The target is a plasmid stabilization protein from an unclassified Stenotrophomonas, or possibly one domain of it: MTVTWKPTALEDRHRLLEAALLLAIAKPDPHLFAAAVARDESFQAEGAGLDGVATFKRGPEPGSYVYTTQDGHFVLLYSRDSGQVEIERVYPARSNWKSTV

The starting binder is an antibody Fv with these heavy-chain and light-chain variable domains: VH: EVQLQESGPGLVKPGGSLSLSCAASGFSIENYILSWVRQTPERGLEWVAYIRFSGKTHYAPSTVKGRFTVSRDNAKNTLYLQMNSLTSEDTAVYYCAANEPVLLFFFQYWGQGTLVTVSS VL: DIQMTQSPASLSASVGDRVTITCRASENIVVVLAWYQQKPGKSPKLLVYNANKLQEGVPSRFSGSGSGTDFSLTISSLQPEDFATYYCQHGNVRTATFGSGTKLEIK

Folding the sequences together gives this model.
């Protein structure tokens, strides 16, 4: 089984990094950007592990699934089909992501 | 194994147009931000445009805006730059470049460059 | 727009020397700065990103440092293959800006 990232999910990741950069400049605080980079590396690593998950939580649409990141702050929305995992979106866990799906 | 290859050199008169292409091999461009960067001895390295993996585009300030169009064809694994209304200021070596999302705004992989000459 | 000021413009050094090249941003860019090496007739090669992160395959004698407006690239023990021009670069969603370069010549 392989794991891929849809352009929508890559855009979500890139926008999270851009927002962290703007905040780090505005304070300023370089640790805010460094933390966001480390978080994105965790998205990549945890997302890559989704093909090895024995159990999975169903998402709001048929054929969709939800993974909450280990830190509890983000949700990866993904689909599974015939040995393929495709990560579709990255949302803050305490956002209105369920209403936007 | 990651390689980017620009189209061959071009000579064009002022006011003319030229289309550049950049073929990628050893990776799929689908998951990369793609960019054009140009270089002259006088002005050095100068960013021209980028196109996100989503297709959203961004261009350098007014000197290229409205004259240049960047596009990508993920099925052909190719990046394009359409250049119109060219002037002598557009003479440069043009590079294509690619980066993963985590490298944000940095140019991770570069093509070998192609010379564009705008001359009477 | 943000300007990147590199110094020195050129420099000569001997094999084994420690060399430091600097780059100053006109505004706070946090750590959003990269360093590139370009040899004559070749395209640039990414060395360092996010001020101090070494790109895969780059020798450990290269290191970057700095945050805010002042940044440096250090080569701890200069080798003959390090003859090149070095560029710093900042980028954001609106633009990418390169320094004017530092030409490093080996004596």
């Amino acid at each position: 089984m392989t794991v891929t990232w849809k352009p929508t999910a890559l855009e979500d990741r890139h926008r999270l990094l851009e927002a962290a950069l703007l905040l780090a400049i505005a304070k300023p605080d370089p640790h805010l950007f460094a933390a966001a980079v480390a978080r994105d590396e965790s998205f990549q690593a945890e997302g890559a592990g989704l093909d090895g998950v024995a159990t999975f939580k169903r998402g709001p649409e048929p054929g969709s699934y939800v993974y909450t990141t280990q830190d509890g702050h983000f949700v990866l929305l993904y689909s599974r089909d015939s040995g393929q995992v495709e990560i579709e979106r990255v949302y803050p866990a305490r956002s209105n992501w369920k209403s936007t799906v | 194994e990651v390689q980017l290859q620009e189209s061959g050199p071009g000579l064009v008169k002022p006011g003319g147009s030229l289309s550049l292409s950049c073929a990628a091999s050893g990776f799929s461009i689908e998951n990369y931000i793609l960019s054009w960067v140009r270089q002259t001895p006088e002005r050095g390295l100068e960013w021209v445009a980028y196109i996100r993996f989503s297709g959203k585009t961004h261009y350098a300030p007014s000197t290229v805006k409205g004259r240049f169009t960047v596009s990508r064809d993920n099925a052909k694994n190719t990046l394009y730059l359409q250049m119109n209304s060219l002037t002598s200021e557009d003479t440069a070596v043009y590079y294509c470049a690619a980066n993963e999302p985590v490298l944000l705004f940095f140019f991770q992989y570069w093509g070998q460059g192609t010379l564009v000459t705008v001359s009477s | 727009d943000i300007q990147m000021t590199q110094s020195p413009a050129s420099l000569s050094a001997s094999v084994g020397d420690r060399v430091t090249i600097t780059c100053r941003a006109s505004e706070n860019i946090v750590v959003v700065l990269a360093w590139y090496q370009q040899k004559p007739g070749k395209s640039p090669k990414l060395l360092v990103y996010n001020a101090n992160k070494l790109q895969e395959g780059v020798p450990s004698r290269f290191s970057g440092s700095g945050s805010g407006t002042d940044f440096s690239l250090t080569i701890s023990s200069l080798q003959p293959e390090d003859f090149a021009t070095y560029y710093c670069q900042h980028g954001n969603v609106r633009t990418a800006t390169f320094g004017s370069g530092t030409k490093l010549e080996i004596k």

The site is largely helical. At one end, target Pro7 and Leu10 adjoin a polar patch of Glu11, His14 and Glu18, which mainly faces the heavy-chain loops. At the other, target Leu21, Ala24, Pro30 and Phe33 present a hydrophobic surface to light-chain CDR-L1. Residues are numbered sequentially along each chain, not by an antibody scheme. All structures and binding outcomes described here are computational predictions, not measurements.

Each variant is made from, and compared with, the best design so far, called the template.

## Variant 1: light-chain V93I

Light-chain V93I, in CDR-L3, leaves predicted affinity about the same. Valine rests against target Glu18, and isoleucine does likewise, so the added carbon finds no new partner. The starting design remains the template.

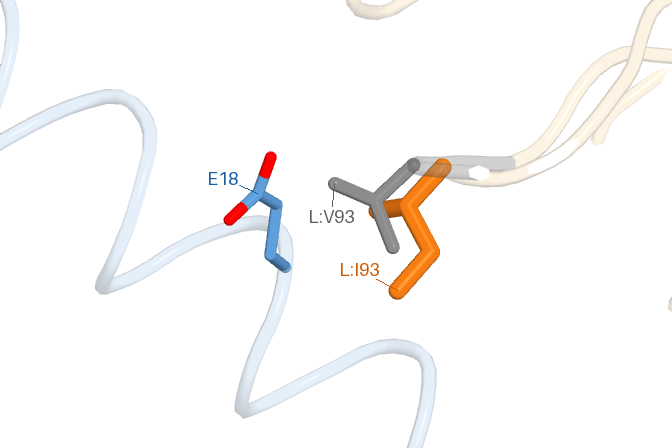
Light-chain V93I beside target Glu18, with the old side chain in gray, the new one in orange and the target in blue. Dashes in these pictures mark polar contacts in a single prediction; the description keeps to bonds found in a majority of the models.

## Variant 2: heavy-chain N31S

Heavy-chain N31S, in CDR-H1, gives a better predicted binder. Asparagine packs against target Leu10, whereas serine only grazes it, and neighbouring heavy-chain Glu30 now meets target Pro7. Since the mutated residue itself loses contact, the benefit may come from a smaller side chain letting the loop settle differently. The mutation is carried forward.

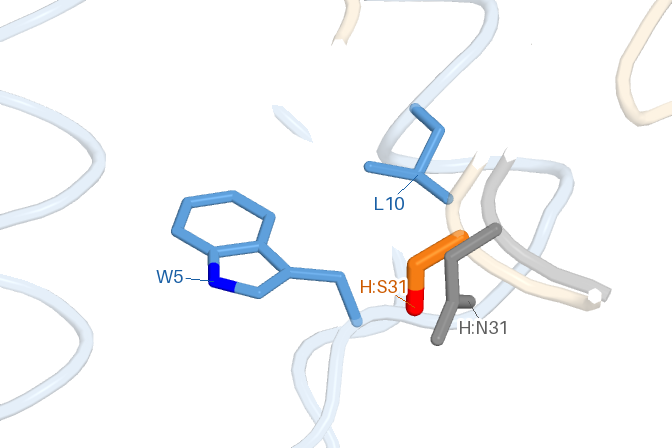
Heavy-chain N31S with target Trp5 and Leu10.

## Variant 3: heavy-chain F105R

With heavy-chain F105R, in CDR-H3, predicted affinity increases. Phenylalanine simply lies against target His14, while arginine hydrogen-bonds to it and forms a salt bridge with target Glu18. A positively charged donor probably suits this acidic patch better than a nonpolar ring.

The surrounding contacts also shift. Target His14 gains a backbone hydrogen bond from heavy-chain Pro101 and loses hydrogen bonds to heavy-chain Arg52 and Leu104, while Arg52 comes close to the like charge of target Arg15. This variant becomes the template.

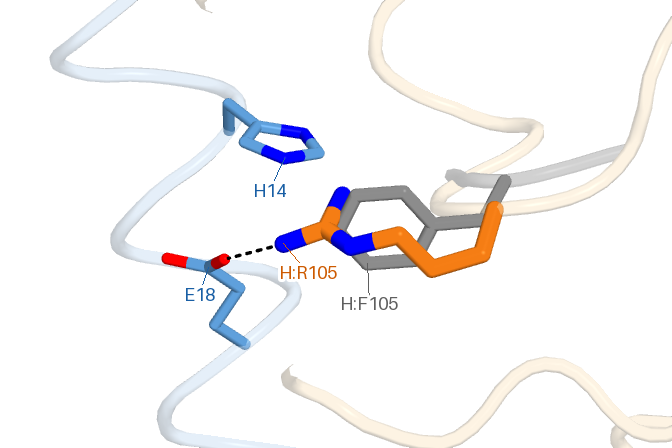
Heavy-chain F105R with target His14 and Glu18.

## Variant 4: heavy-chain R52H/light-chain N28S

The pair heavy-chain R52H/light-chain N28S gives a much poorer predicted binder. In CDR-H2, Arg52 forms salt bridges with target Glu11 and Glu18; the shorter, mostly neutral histidine makes neither and leans on target His14. Heavy-chain Arg105 also loses its hydrogen bond to His14. In CDR-L1, serine gives up the faint contacts of Asn28 with target Ile25 and Pro28. The lost salt bridges are the likelier cause, although the mutations are not separated. Neither is kept.

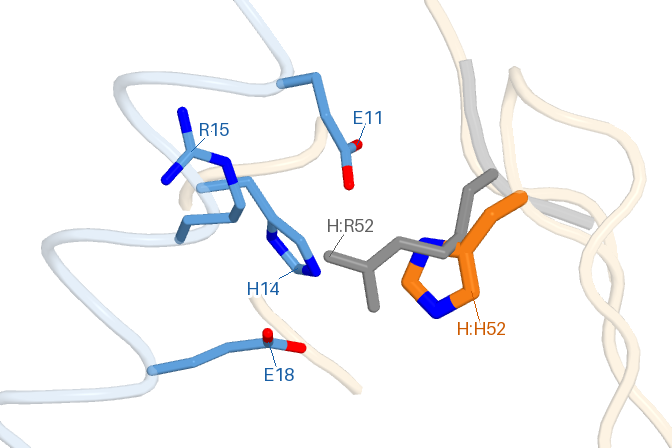
Heavy-chain R52H with target Glu11, His14, Arg15 and Glu18.

## Variant 5: heavy-chain P101V/light-chain V30I

The pair heavy-chain P101V/light-chain V30I increases predicted affinity. In CDR-H3, proline contacts target Leu10 and His14, with a backbone hydrogen bond to the latter; valine instead packs against Arg13 and His14. In CDR-L1, isoleucine keeps the contacts of valine with target Ala24, Ile25 and Pro30 and also reaches Phe33. Elsewhere, heavy-chain Phe53 and Ser54 gain backbone hydrogen bonds to target Glu11.

Fuller hydrophobic packing and release of proline's backbone constraint are both plausible explanations, but neither mutation can be credited alone. Both enter the template.

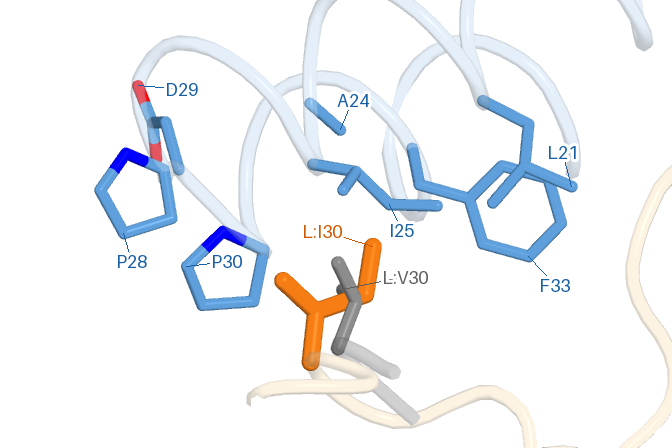
Light-chain V30I with target Leu21, Ala24, Ile25, Pro28, Asp29, Pro30 and Phe33.

## Variant 6: light-chain N28D

Predicted affinity is essentially unchanged by light-chain N28D. Aspartate resembles asparagine in shape and likewise sits against target Pro28, where its charge gains no partner. The template is retained.

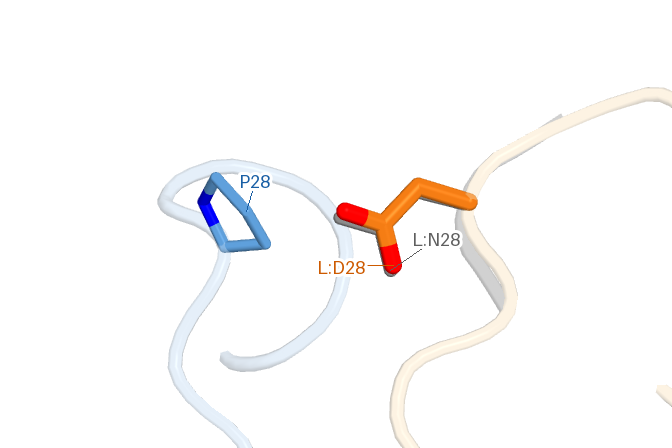
Light-chain N28D beside target Pro28.

## Variant 7: light-chain N92S

Light-chain N92S, in CDR-L3, yields a comparable predicted binder. Both residues merely brush target Leu21, suggesting a peripheral position. The salt bridge between heavy-chain Arg105 and target Glu18, absent from the current template, reappears without evident benefit. The mutation is not adopted.

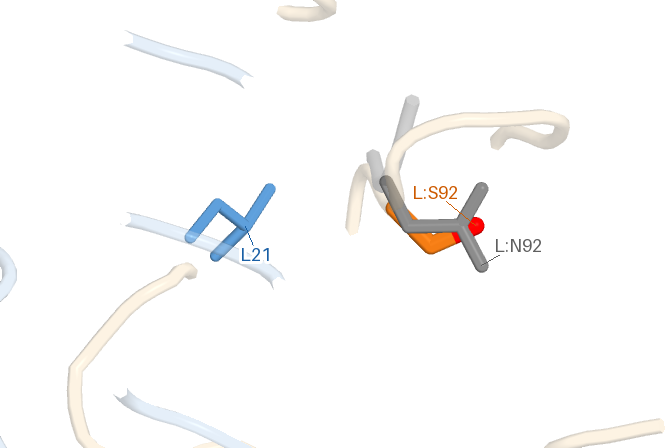
Light-chain N92S beside target Leu21.

## Variant 8: heavy-chain F53Y/light-chain N92S

With heavy-chain F53Y/light-chain N92S, predicted affinity decreases. In CDR-H2, Phe53 covers target Pro7, Leu10 and Glu11 and makes a backbone hydrogen bond to Glu11. Tyrosine extends the packing to His14 but lacks that bond, and heavy-chain Glu30 parts from target Pro7. Light-chain Ser92 has no lasting contact with the target. Because N92S alone is neutral, suspicion falls on the tyrosine. The template stands.

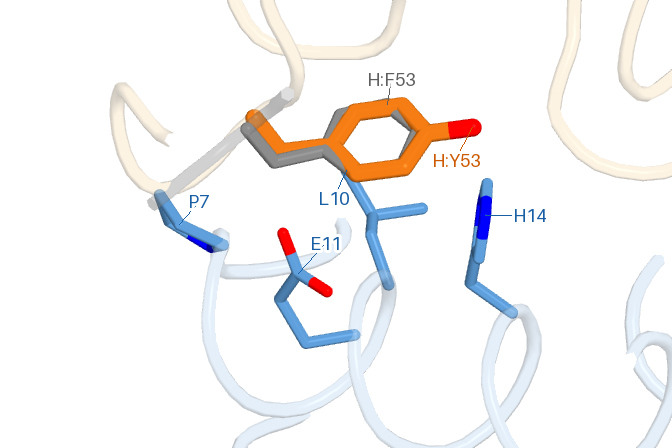
Heavy-chain F53Y with target Pro7, Leu10, Glu11 and His14.

## Variant 9: heavy-chain F53Y/light-chain I30V

The heavy-chain F53Y/light-chain I30V variant is a poorer predicted binder. Tyrosine again reaches target His14 and loses the backbone hydrogen bond to Glu11, this time leaving Pro7 as well. Returning light-chain position 30 to valine removes its contact with target Phe33. Either change could contribute, and neither is carried forward.

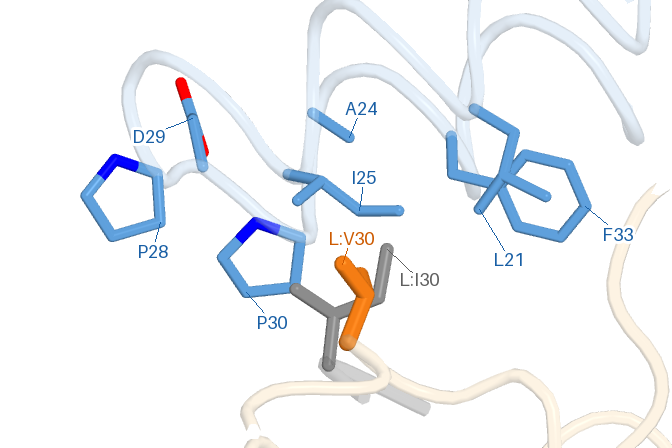
Light-chain I30V with target Leu21, Ala24, Ile25, Pro28, Asp29, Pro30 and Phe33.

## Variant 10: heavy-chain F53Y

On its own, heavy-chain F53Y decreases predicted affinity. Tyrosine preserves the packing against target Pro7, Leu10 and Glu11 and adds a hydrogen bond to His14. However, the backbone bond to Glu11 disappears, as do the contacts of heavy-chain Glu30 with target Pro7 and light-chain Asn28 with target Pro28.

All three tyrosine variants gain His14 contact and lose the Glu11 bond, suggesting that the hydroxyl shifts how CDR-H2 sits. A new hydrogen bond need not repay the interactions it displaces. Phenylalanine stays.

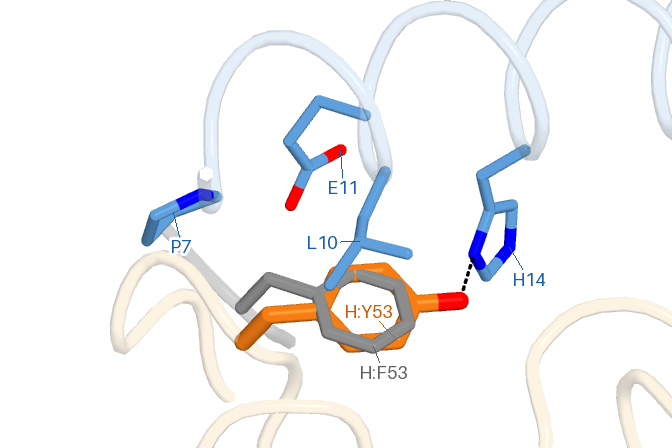
Heavy-chain F53Y as a single mutation, with target Pro7, Leu10, Glu11 and His14.

## Variant 11: heavy-chain I33P/V101H

Heavy-chain I33P/V101H decreases predicted affinity sharply. In CDR-H1, proline loses the slight contact of Ile33 with target His14. In CDR-H3, histidine abandons the packing of Val101 against target Arg13 and His14 and only skims Asp40. Heavy-chain Phe53 also loses its contact with target Pro7 and its backbone bond to Glu11. Proline may distort its loop, or histidine may be too bulky, but the pair cannot distinguish these causes. Both are discarded.

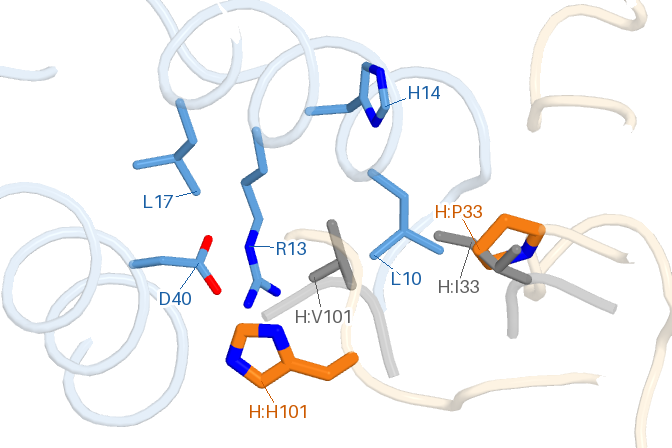
Heavy-chain I33P/V101H with target Leu10, Arg13, His14, Leu17 and Asp40.

## Variant 12: heavy-chain I33Y/light-chain N50S

Heavy-chain I33Y/light-chain N50S makes a poorer predicted binder. Tyrosine packs against and hydrogen-bonds to target His14, which isoleucine scarcely reaches. Meanwhile, heavy-chain Val101 loses contact with His14, heavy-chain Arg52 its salt bridge to target Glu18, and heavy-chain Phe53 its backbone bond to target Glu11. In CDR-L2, Asn50 grazes target Phe33 and Val37, and serine only Phe33. The large ring may crowd its neighbours, though its effect is not isolated. The template is unchanged.

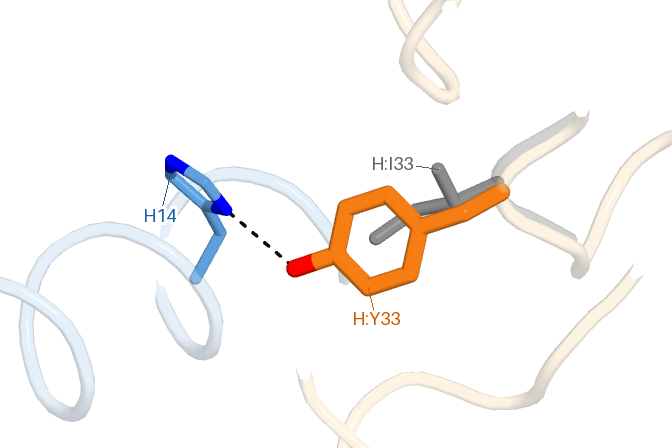
Heavy-chain I33Y beside target His14.

## Variant 13: heavy-chain E30K

Heavy-chain E30K reverses a charge in CDR-H1 with no appreciable change in predicted affinity. Glutamate rests on target Pro7, whereas lysine lightly touches Pro7 and Leu10. Both target residues are nonpolar, which may explain why the sign of the charge matters little. Glutamate is retained.

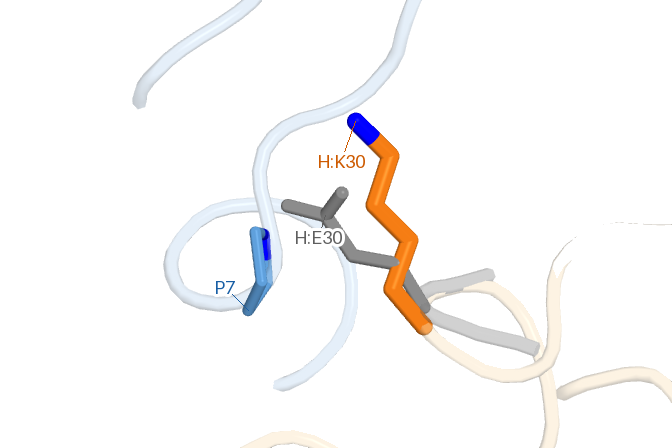
Heavy-chain E30K beside target Pro7.

## Variant 14: light-chain I30Y

Light-chain I30Y produces a far poorer predicted binder. Tyrosine still contacts target Pro30 and Phe33, but trades isoleucine's packing against Ala24 and Ile25 for a hydrogen bond to the Ala24 backbone. Heavy-chain Val102 and Leu104 lose their contacts with target Val37 and Phe33, respectively. The bulky ring seems to unseat the binder from the hydrophobic surface, and a new salt bridge between light-chain Lys53 and target Glu41 does not compensate. Isoleucine remains.

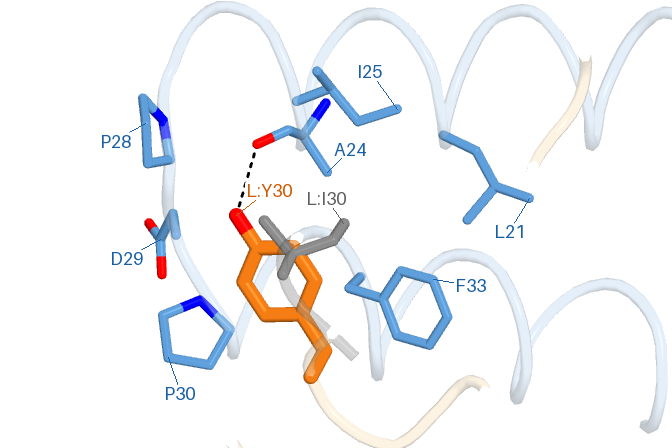
Light-chain I30Y with target Leu21, Ala24, Ile25, Pro28, Asp29, Pro30 and Phe33.

## Variant 15: light-chain V32A

After light-chain V32A, in CDR-L1, predicted affinity holds about level. Alanine contacts target Phe33 as valine does, so a single methyl group appears sufficient here. Heavy-chain Phe53 loses its backbone bond to target Glu11, indicating that this bond alone does not decide the outcome. The template keeps valine.

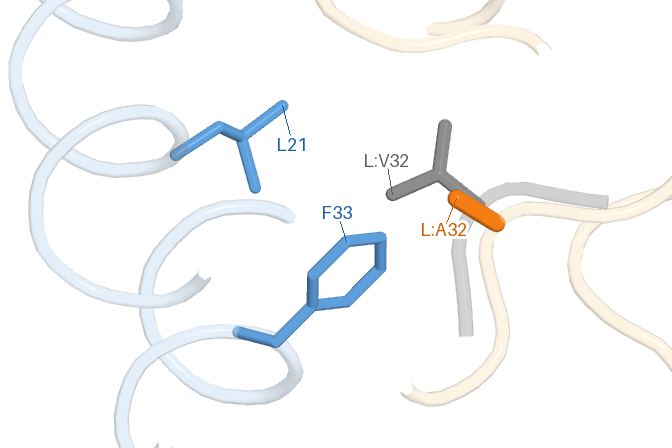
Light-chain V32A with target Leu21 and Phe33.

## Variant 16: heavy-chain L104E

Heavy-chain L104E, in CDR-H3, is neither a better nor a poorer predicted binder. Leucine lies against target Leu17 and Phe33, while glutamate turns to His14 and the like-charged Glu18. Lost hydrophobic packing and charge repulsion would ordinarily be costly. New contacts of heavy-chain Ile33 and Phe53 with target His14 may offset them, but the contacts do not fully explain this tolerance. The mutation is not kept.

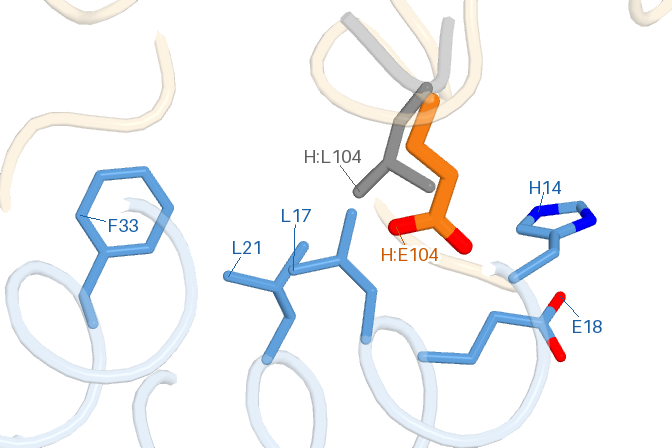
Heavy-chain L104E with target His14, Leu17, Glu18, Leu21 and Phe33.

## Variant 17: heavy-chain V101I

With heavy-chain V101I, predicted affinity decreases. Valine contacts both target Arg13 and His14, but isoleucine keeps only Arg13, and adjacent heavy-chain Val102 loses contact with target Asp40. Space here appears tight enough that one extra carbon displaces the loop. Valine is retained.

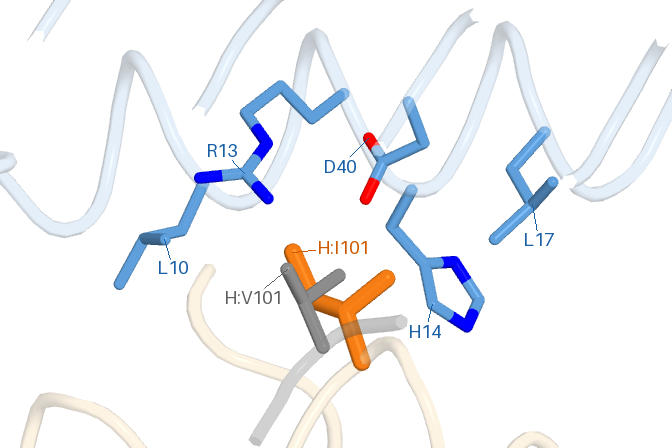
Heavy-chain V101I with target Leu10, Arg13, His14, Leu17 and Asp40.

## The resulting design and the target's preferences

The best design is variant 5, which carries heavy-chain N31S/P101V/F105R and light-chain V30I. It is a far better predicted binder than the starting Fv, and its interface is modelled with confidence.

Its sequence is: VH: EVQLQESGPGLVKPGGSLSLSCAASGFSIESYILSWVRQTPERGLEWVAYIRFSGKTHYAPSTVKGRFTVSRDNAKNTLYLQMNSLTSEDTAVYYCAANEVVLLRFFQYWGQGTLVTVSS VL: DIQMTQSPASLSASVGDRVTITCRASENIIVVLAWYQQKPGKSPKLLVYNANKLQEGVPSRFSGSGSGTDFSLTISSLQPEDFATYYCQHGNVRTATFGSGTKLEIK

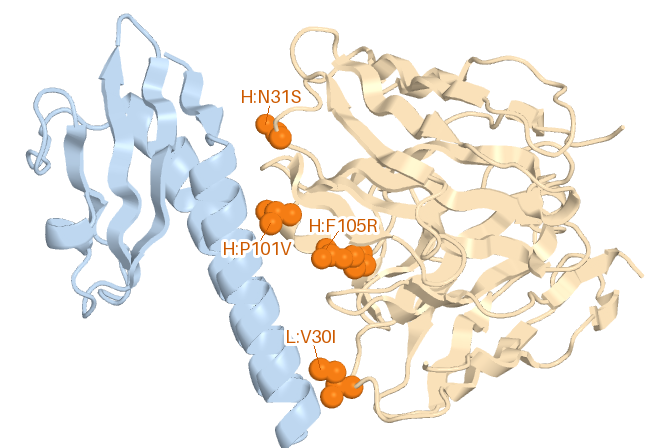
The final complex, with the target in pale blue, the binder in pale orange and the side chains that differ from the start as orange spheres.

At the target's polar patch, the predictions favour long, positively charged side chains. Heavy-chain Arg52 bridges target Glu11 and Glu18, while heavy-chain Arg105 hydrogen-bonds to His14 and pairs with Glu18 in some models. Heavy-chain Ser54 adds hydrogen bonds to Glu11. Nearby heavy-chain positions seem to need a close fit: phenylalanine over tyrosine at 53, valine over isoleucine at 101, and serine over asparagine at 31.

On the hydrophobic surface, the predictions favour a branched aliphatic residue at light-chain position 30, where isoleucine spans target Ala24, Ile25, Pro30 and Phe33, although its advantage over valine is never isolated. Light-chain positions 28, 32, 92 and 93 and heavy-chain positions 30 and 104 tolerate the single mutations tried, without gain.

The predictions argue against tyrosine at light-chain position 30 or heavy-chain position 53. On the evidence of paired mutations only, they also discourage replacing heavy-chain Arg52, or placing proline or tyrosine at heavy-chain position 33 or histidine at 101. Overall, they favour complementary charge and snug packing over bulkier side chains that add a hydrogen bond at the expense of neighbouring contacts.